# Antibody substitutions against a helix-turn-helix regulator

The target is a helix-turn-helix transcriptional regulator from Cyanobacteriota, or possibly one domain of it. Its binding site combines helices and loops, with exposed leucines among polar, often acidic, side chains.

Target sequence: MEMIEKINYENRAKIFTALSDPTRLRLVDLLLSTDEISCSEIAEQLDISLSLSCHHLKVLTEAGLAKNYKKGQTRYYSLDRTILNSTLESLNSLIR

Starting antibody Fv: VH: QVQLQQSGPRLVRPSQTLSLTCAISGDSITNTGAAWSWIRQSPSRGLEWLGRTHFLLFQSNDYAVSVKSRITVNPDTSRNQFTLQLNSVTPEDTALYYCARLPFLRGRLYSAYFDYWGQGTLVTVSS VL: QSALTQPASVSGSPGQSITISCTGTSSDFRSIKYVNWYQQHPDKAPKVLLYENSKRASGVSSRFSGSKSGNTASLTISGLQAEDQADYHCSSIIRFFSLVFGGGTKLTVL

Folding the sequences together gives this model.
């Protein structure tokens, strides 16, 4: 029980750290508005460099908020809605 | 069935604020699967997307560059409606104004299209 | 100036096929990806015909077809009918969820 609670706080802190950037919040909006999107499409939509787009996606992926896979020669990203939803709902129930 | 009903004044004086309301029935303004937009149409510029409001991670808005300094789109979740405010109007803002729903087609971002439109409100800006 | 260019008007006779073009011309675009087409009769709101360049919206006749090559999309109407007389608008998403419309094309059925 005590070890499980410590892991939960560390994982949640990593999620909130990943969300604490205006560009990554807009990136999450893009991921919420579509089932999948490529790194170059994100760069175009946000008007940022490809390298910066990949950086933001890496931060989200390492926090468990995004996942990726290849279709042909293109790598696509999607949001893990379950993790995001459970994180936000746990906060909402605390402050109600 | 989704319906969008527009209301608001049809005559606005130059330098004043144009204000229109779009009431939604058959869907919720907080539907995370859609955005709620204002579009206008004039003979000189055709159809022109002005901006939208949506509820994804947070409530947020996106505006066309051409009007972003003058426009506000405000959702009203308690009344299930959203408003357009366009400040400092000139006669060039005379147009037929529409509200419209933009569903997020989850397959591809670029495939989004306006599926439901309000009836249109012709707004004249003149002295 | 619109980032999508359409001819101002086209005309055709009943039974003919006509094509309306929509070309991305702004240096601010990397490339247009997907184009939508709307039909608008007088005193009516626009109605979607095609999305994703070539997919027909529900209830749209197979006489309407679309294609895209490079930065140019095309709407083709085969077997032209009097009811097809309307304005036709293309649109595309540009950066950050912004949409742009073409200038519109008035189709006259002779």
């Amino acid at each position: 029980m005590e070890m499980i609670e410590k892991i939960n706080y560390e994982n949640r802190a990593k999620i909130f750290t990943a969300l604490s950037d205006p560009t990554r919040l807009r990136l999450v909006d893009l991921l919420l508005s579509t089932d999948e999107i490529s790194c170059s499409e994100i760069a175009e939509q946000l008007d940022i460099s490809l390298s910066l787009s990949c950086h933001h996606l890496k931060v989200l992926t390492e926090a468990g908020l995004a996942k990726n896979y290849k279709k042909g020669q293109t790598r696509y990203y999607s949001l893990d809605r379950t993790i995001l939803n459970s994180t936000l709902e746990s906060l909402n129930s605390l402050i109600r | 069935q989704v319906q969008l009903q527009q209301s608001g004044p049809r005559l606005v004086r130059p330098s004043q604020t144009l204000s229109l309301t779009c009431a939604i029935s058959g869907d919720s303004i907080t539907n995370t699967g859609a955005a709620w937009s204002w579009i206008r149409q004039s003979p000189s510029r055709g159809l022109e997307w002005l901006g939208r409001t949506h509820f994804l991670l947070f409530q947020s808005n996106d505006y066309a560059v051409s009007v972003k300094s003058r426009i506000t789109v405000n959702p009203d979740t308690s009344r299930n409606q959203f408003t357009l405010q366009l400040n400092s109007v000139t006669p060039e803002d005379t147009a037929l104004y529409y509200c419209a729903r933009l569903p997020f087609l989850r397959g591809r971002l670029y495939s989004a299209y306006f599926d439901y439109w309000g009836q249109g409100t012709l707004v004249t800006v003149s002295s | 100036q619109s980032a999508l260019t359409q001819p101002a008007s086209v005309s055709g006779s009943p039974g003919q096929s006509i094509t309306i073009s929509c070309t991305g011309t702004s240096s601010d675009f990397r490339s247009i990806k997907y184009v939508n087409w709307y039909q608008q009769h007088p005193d009516k709101a626009p109605k979607v015909l095609l999305y994703e360049n070539s997919k027909r919206a529900s209830g749209v006749s197979s006489r309407f077809s679309g294609s895209k090559s490079g930065n140019t999309a095309s709407l083709t109407i085969s077997g032209l009918q009097a009811e097809d007389q309307a304005d036709y608008h293309c649109s595309s998403i540009i950066r950050f969820f912004s949409l742009v419309f073409g200038g519109g094309t008035k189709l006259t059925v002779l």

All structures and binding changes here are computational predictions, not observations. Residues are numbered sequentially along each chain, not by an antibody scheme.

In the starting design, heavy-chain CDR-H2 rests against target Leu25, Val28, Asp29, Leu32 and Leu84. CDR-H3 reaches target Ser33, Thr34, Glu44 and Gln45, while the light chain meets target Arg26, Ser33, Glu44, Gln45 and Asp47. Each step is made on, and compared with, the current lead: the best design so far.

## Light-chain F96E

Is light-chain F96E likely to strengthen binding? No, it is predicted to weaken it.

In CDR-L3, Phe96 lies against target Arg26 and Gln45, and its backbone hydrogen-bonds to Gln45. The glutamate variant has no reliable pose, plausibly because it loses a ring and brings negative charge to an acidic surface. The starting design stays.

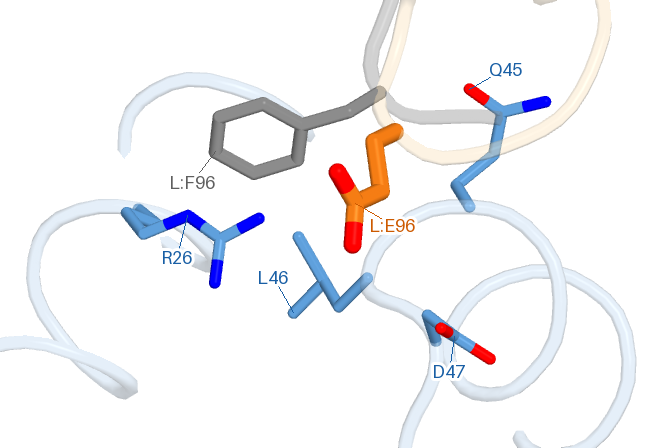
Light-chain F96E is shown near target Arg26 and Gln45, with the old side chain gray, the new one orange and target residues blue. Dashes in these pictures mark polar contacts in a single prediction; the text goes by what most predictions agree on, which may be fewer bonds.

## Heavy-chain H54N and R106K, light-chain I94N

Would heavy-chain H54N and R106K with light-chain I94N be worth keeping? No, predicted binding declines sharply.

His54 in CDR-H2 grazes target Asp29, and Ile94 in CDR-L3 grazes target Gln45. Arg106 in CDR-H3 sits near the like-charged target Arg81, and lysine keeps that charge. The variant cannot be placed confidently, and these marginal contacts do not explain why. All three are dropped.

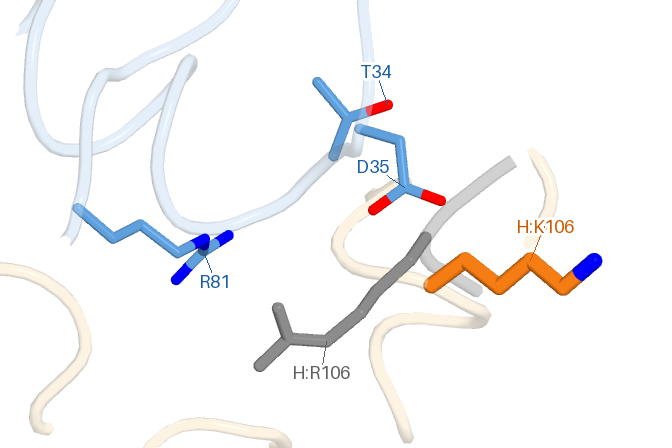
Heavy-chain R106K is overlaid on the earlier pose, near target Thr34, Asp35 and Arg81.

## Heavy-chain H54Y and R106N, light-chain I94N

Do heavy-chain H54Y and R106N with light-chain I94N lose or gain affinity relative to the current lead? They lose a great deal of predicted affinity.

Heavy-chain Asn106 removes the positive charge near target Arg81, yet no dependable pose emerges. Both this step and the previous one replace heavy-chain His54 and make light-chain Ile94 polar, so either could be responsible, but neither is isolated. The lead is unchanged.

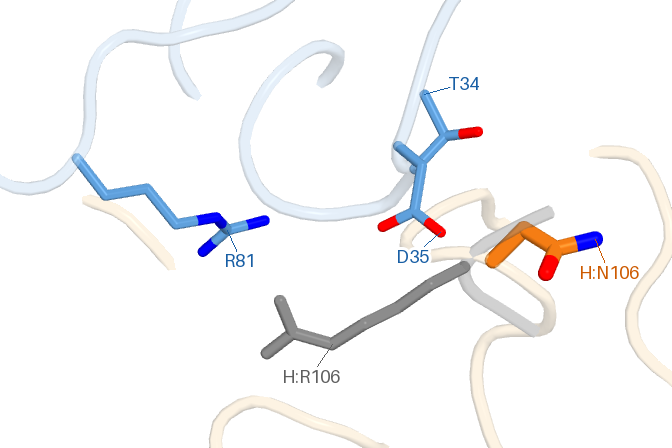
Heavy-chain R106N is overlaid on the earlier pose, near target Thr34, Asp35 and Arg81.

## Light-chain I93T and F97D

Does binding get worse or better with light-chain I93T and F97D? Better, the model predicts.

In CDR-L3, Phe97 rests on target Ser33, whereas Asp97 forms a salt bridge with target Arg26, a positive spot in this acidic site. Thr93 gives up the isoleucine's faint contact with target Gln45. The charge pairing is an appealing explanation, though the substitutions are not tested separately. Both carry forward.

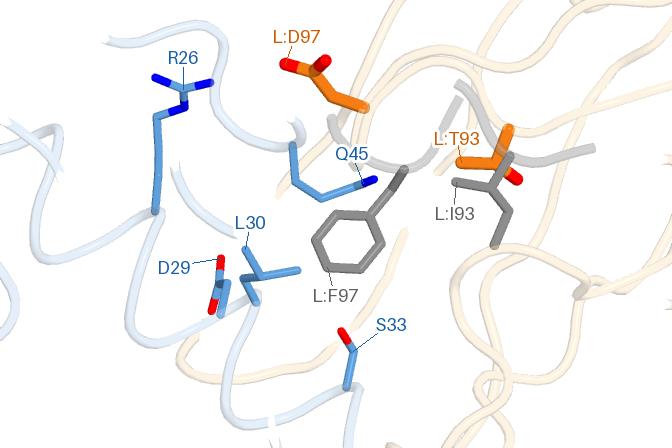
Light-chain F97D and I93T are shown with target Arg26, Ser33 and Gln45.

## Heavy-chain L105S, light-chain N53D and D97F

Is heavy-chain L105S with light-chain N53D and D97F likely to strengthen binding? No, modelled binding weakens.

Light-chain Phe97 contacts target Leu30 and makes a backbone hydrogen bond to Gln45, but sacrifices the salt bridge to Arg26. Position 105 in CDR-H3 only skims the target either way, and position 53 in CDR-L2 has no lasting contact. This fits a useful role for the salt bridge without proving it. The lead keeps light-chain Asp97.

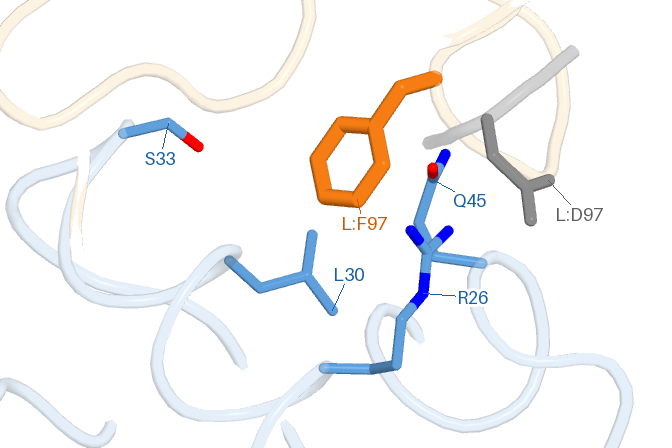
Light-chain D97F is shown with target Arg26, Leu30 and Gln45.

## Heavy-chain L57D and R106Y, light-chain F96S

If heavy-chain L57D and R106Y and light-chain F96S were adopted, would they be worth keeping? No, computed binding falls steeply.

Leu57 in CDR-H2 nestles against target Val28 and Leu84, a hydrophobic patch ill suited to aspartate. Light-chain Phe96 now covers target Asp29 and Leu30, which serine is probably too small to do. Heavy-chain Arg106 has no stable contact to lose. The variant's pose is uncertain, blame cannot be divided, and the set is discarded.

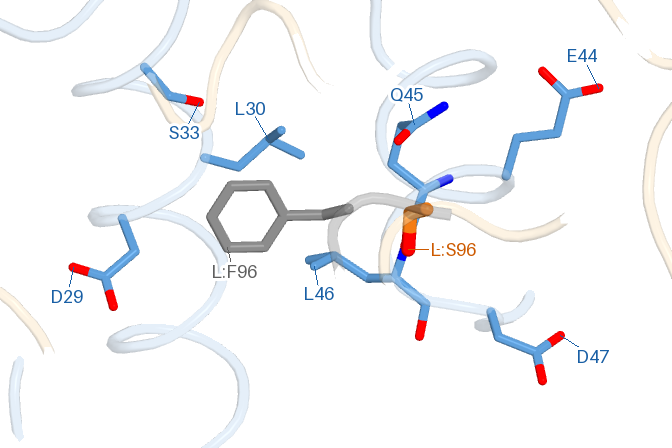
Light-chain F96S is overlaid on the earlier pose, near target Asp29, Leu30 and Gln45.

## Heavy-chain L109S

Does heavy-chain L109S lose or gain affinity against the current lead? It is predicted to gain.

Leu109 in CDR-H3 only brushes target Leu30, Ser33 and Gln45. Serine sits against target Ser33 and hydrogen-bonds to it. Nearby, the heavy-chain Gly107 backbone gains a hydrogen bond to target Thr34, and heavy-chain Tyr110 gains one to target Glu41. A small polar residue seems to let the loop settle better. L109S joins the lead.

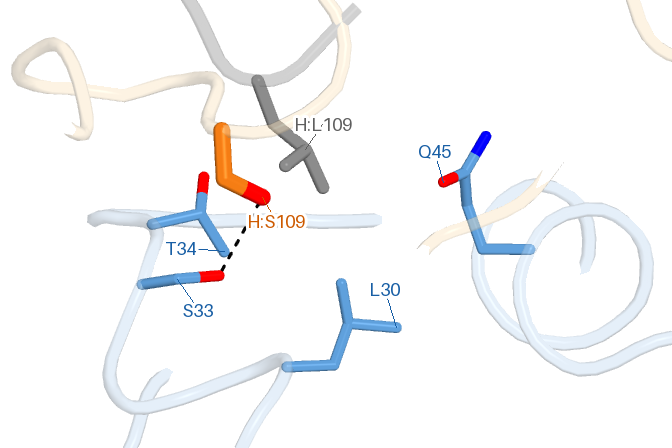
Heavy-chain L109S is shown with target Leu30, Ser33 and Thr34.

## Heavy-chain A34N and S109F, light-chain T93I

Is binding worse or better with heavy-chain A34N and S109F plus light-chain T93I? Worse, according to the prediction.

Heavy-chain Phe109 contacts target Leu30, Ser33 and Gln45 and bonds backbone to backbone with Ser33, but lacks serine's hydroxyl. Heavy-chain Tyr110 loses its bond to target Glu41 and its packing on Gln45, and light-chain Lys33 loses its salt bridge to target Glu44. The bulky ring may disturb its neighbours. Heavy-chain Asn34 and light-chain Ile93 make no steady contact, though they could act indirectly. None is kept.

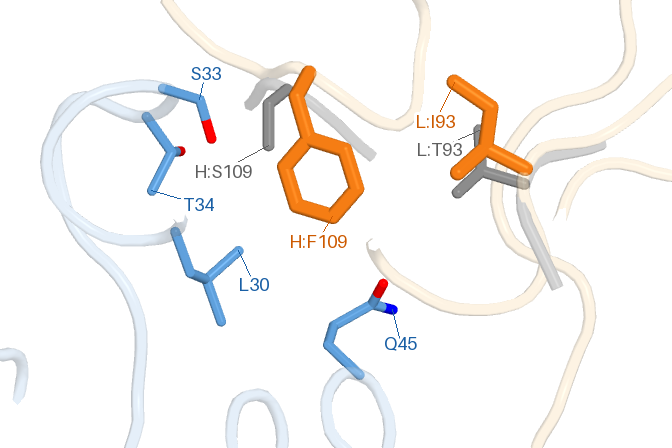
Heavy-chain S109F and light-chain T93I are shown with target Leu30, Ser33 and Gln45.

## Light-chain F96R

Is light-chain F96R likely to strengthen binding? No, it is expected to weaken it greatly.

Light-chain Phe96 lies across target Asp29, Leu30 and Gln45, and with arginine the model finds no convincing pose. Since both charges fare poorly here, this spot appears to need aromatic packing despite the acids around it. The current lead stands.

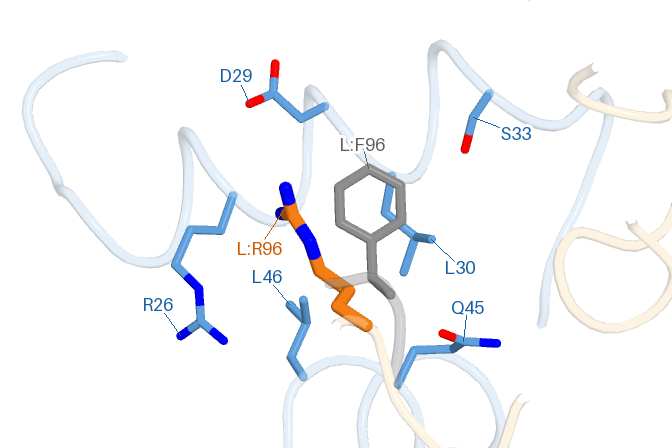
Light-chain F96R is shown with target Asp29, Leu30 and Gln45.

## Heavy-chain A35F, light-chain I94V and F96W

Would heavy-chain A35F with light-chain I94V and F96W be worth adopting? Yes, predicted binding improves greatly.

Light-chain Trp96 preserves phenylalanine's packing and backbone bonds and adds a hydrogen bond to target Ser33, which its indole NH can donate. Phe35 in CDR-H1 just reaches the same serine, while light-chain Val94 loses a slight contact with target Gln45.

CDR-H3 also adjusts: Ser109 gains bonds to the target Ser33 backbone and Arg108 meets target Thr34, although the bonds from Gly107 to target Thr34 and from Tyr110 to target Glu41 disappear. A closer fit around target Ser33 may explain the gain, but credit belongs to the set. All three carry forward.

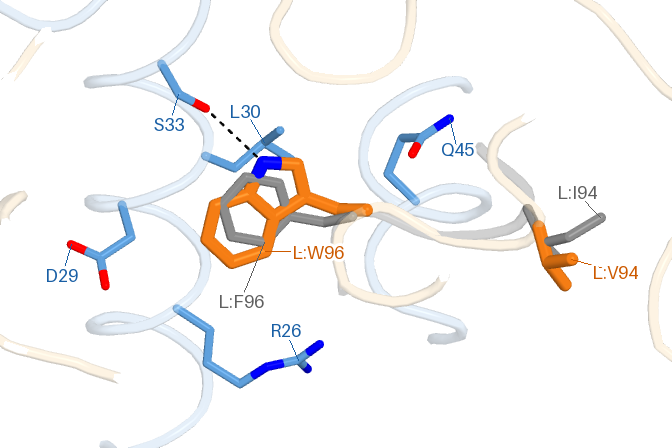
Light-chain F96W and I94V are shown with target Asp29, Leu30, Ser33 and Gln45.

## Heavy-chain L56Y and Y110F, light-chain D97Q

Is affinity lost or gained with heavy-chain L56Y and Y110F plus light-chain D97Q? Much of the computed affinity is lost.

Heavy-chain Leu56 fits against target Asp29, Leu32 and Ser33, where tyrosine may be too large. Heavy-chain Tyr110 spans target Leu30, Thr34, Ile37, Glu41 and Gln45, and phenylalanine keeps its ring but not its hydroxyl. Neutral light-chain Gln97 cannot form a salt bridge with target Arg26. Without a trustworthy pose, the cause stays open. The set is dropped.

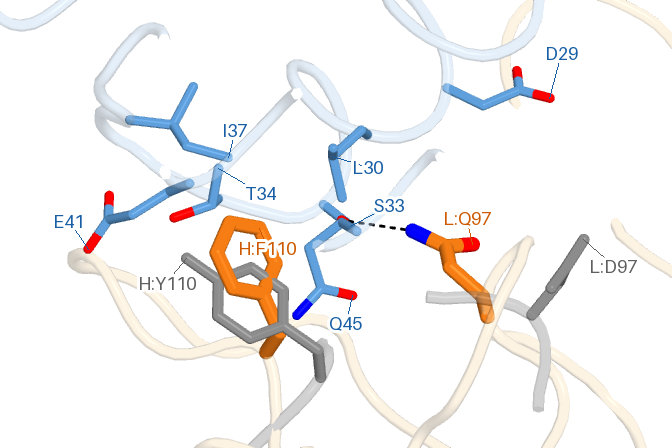
Heavy-chain Y110F and light-chain D97Q are shown with target Leu30, Ile37, Glu41 and Gln45.

## Heavy-chain S109Q

Does heavy-chain S109Q make binding worse or better? Worse, as modelled.

Glutamine still touches target Ser33 but loses serine's hydrogen bonds to it. Heavy-chain Leu56 also parts from target Ser33, and heavy-chain Tyr110 from target Leu30 and Ile37. A new salt bridge from heavy-chain Arg108 to target Glu41 does not compensate. Small size apparently matters as well as polarity, and serine stays.

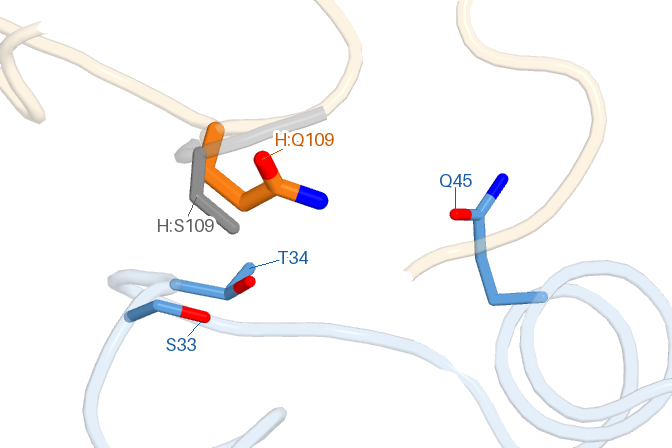
Heavy-chain S109Q is shown with target Ser33, Thr34 and Gln45.

## Heavy-chain L56I, light-chain W96Y

Are heavy-chain L56I and light-chain W96Y likely to strengthen binding? No, they are predicted to weaken it.

Both keep most contacts but let go of target Ser33: heavy-chain Ile56 no longer touches it, and light-chain Tyr96 lacks tryptophan's hydrogen bond. Heavy-chain Ser109 also loses a bond to its backbone. These losses seem to outweigh new hydrogen bonds from heavy-chain Gly107 and Tyr110 to target Asp35 and Glu41, respectively. Neither substitution is retained.

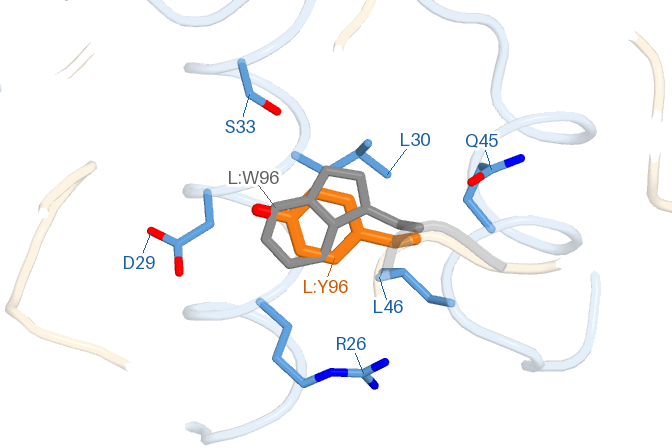
Light-chain W96Y is shown with target Asp29, Leu30, Ser33 and Gln45.

## Heavy-chain F35Y and R108K, light-chain Y34F

Would heavy-chain F35Y and R108K with light-chain Y34F be worth keeping? No, predicted binding drops sharply.

Heavy-chain Tyr35 gains a hydrogen bond to target Ser33, but heavy-chain Leu56 loses contact with that serine and heavy-chain Ser109 loses a bond to its backbone. Heavy-chain Lys108 still meets target Thr34, and light-chain Phe34 loses a glancing contact with target Glu41. These modest shifts do not fully explain so large a decline. The lead is unchanged.

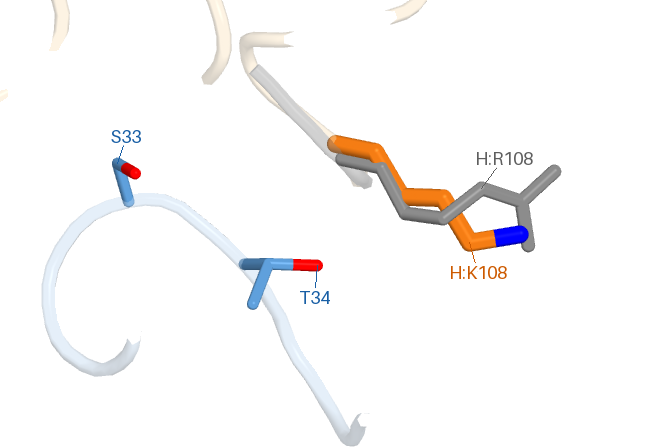
Heavy-chain R108K is shown with target Ser33 and Thr34.

## Heavy-chain R108F, light-chain K33R and Y34I

Does heavy-chain R108F with light-chain K33R and Y34I lose or gain affinity? It loses modelled affinity.

Heavy-chain Phe108 keeps contact with target Thr34 and adds Asp35. In CDR-L1, Arg33 preserves lysine's salt bridges to target Glu41 and Glu44 and leans on the latter, while Ile34 loses tyrosine's faint contact with target Glu41. The contacts offer no clear cause, though removing a positive charge near target Asp35 might contribute. The set is not kept.

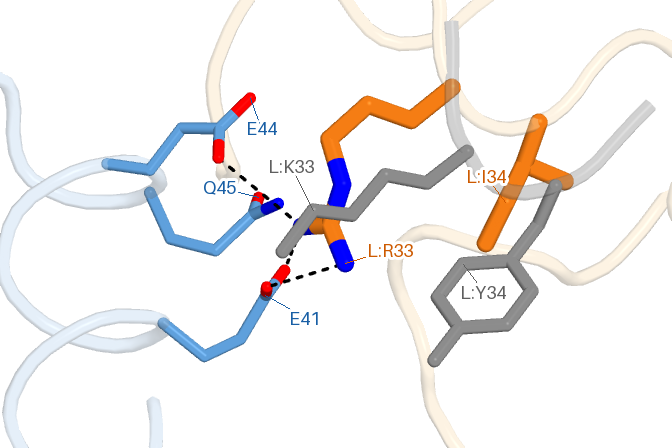
Light-chain K33R and Y34I are shown with target Glu41, Glu44 and Gln45.

## What this target wants from a binder

The best design overall carries heavy-chain A35F and L109S with light-chain I93T, I94V, F96W and F97D. Its predicted binding is far better than the starting design's.

Its sequence: VH: QVQLQQSGPRLVRPSQTLSLTCAISGDSITNTGAFWSWIRQSPSRGLEWLGRTHFLLFQSNDYAVSVKSRITVNPDTSRNQFTLQLNSVTPEDTALYYCARLPFLRGRSYSAYFDYWGQGTLVTVSS VL: QSALTQPASVSGSPGQSITISCTGTSSDFRSIKYVNWYQQHPDKAPKVLLYENSKRASGVSSRFSGSKSGNTASLTISGLQAEDQADYHCSSTVRWDSLVFGGGTKLTVL

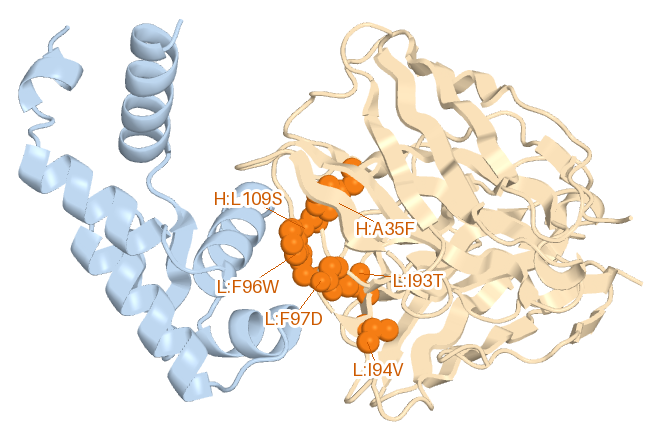
The final complex is shown with the target pale blue, the binder pale orange and side chains that differ from the start as orange spheres.

The predictions favor a close fit around target Ser33, with a small hydrogen-bonding serine at heavy-chain 109 and a tryptophan at light-chain 96 that also covers target Asp29, Leu30 and Gln45. Heavy-chain Leu56, Leu57 and Phe58 supply hydrophobic side chains for the leucine-rich patch, and heavy-chain Tyr110 lays a ring across target Leu30 and Ile37.

The favored design also matches charges locally: light-chain Asp97 pairs with target Arg26, light-chain Lys33 with target Glu41 and Glu44, and light-chain Arg95 with target Asp47.

The predictions argue against charge at light-chain 96 and larger side chains at heavy-chain 109. Less certainly, because these changes come in combinations, they disfavor charge at heavy-chain 57, losing the acid at light-chain 97, and even conservative substitutions that loosen the hold on target Ser33.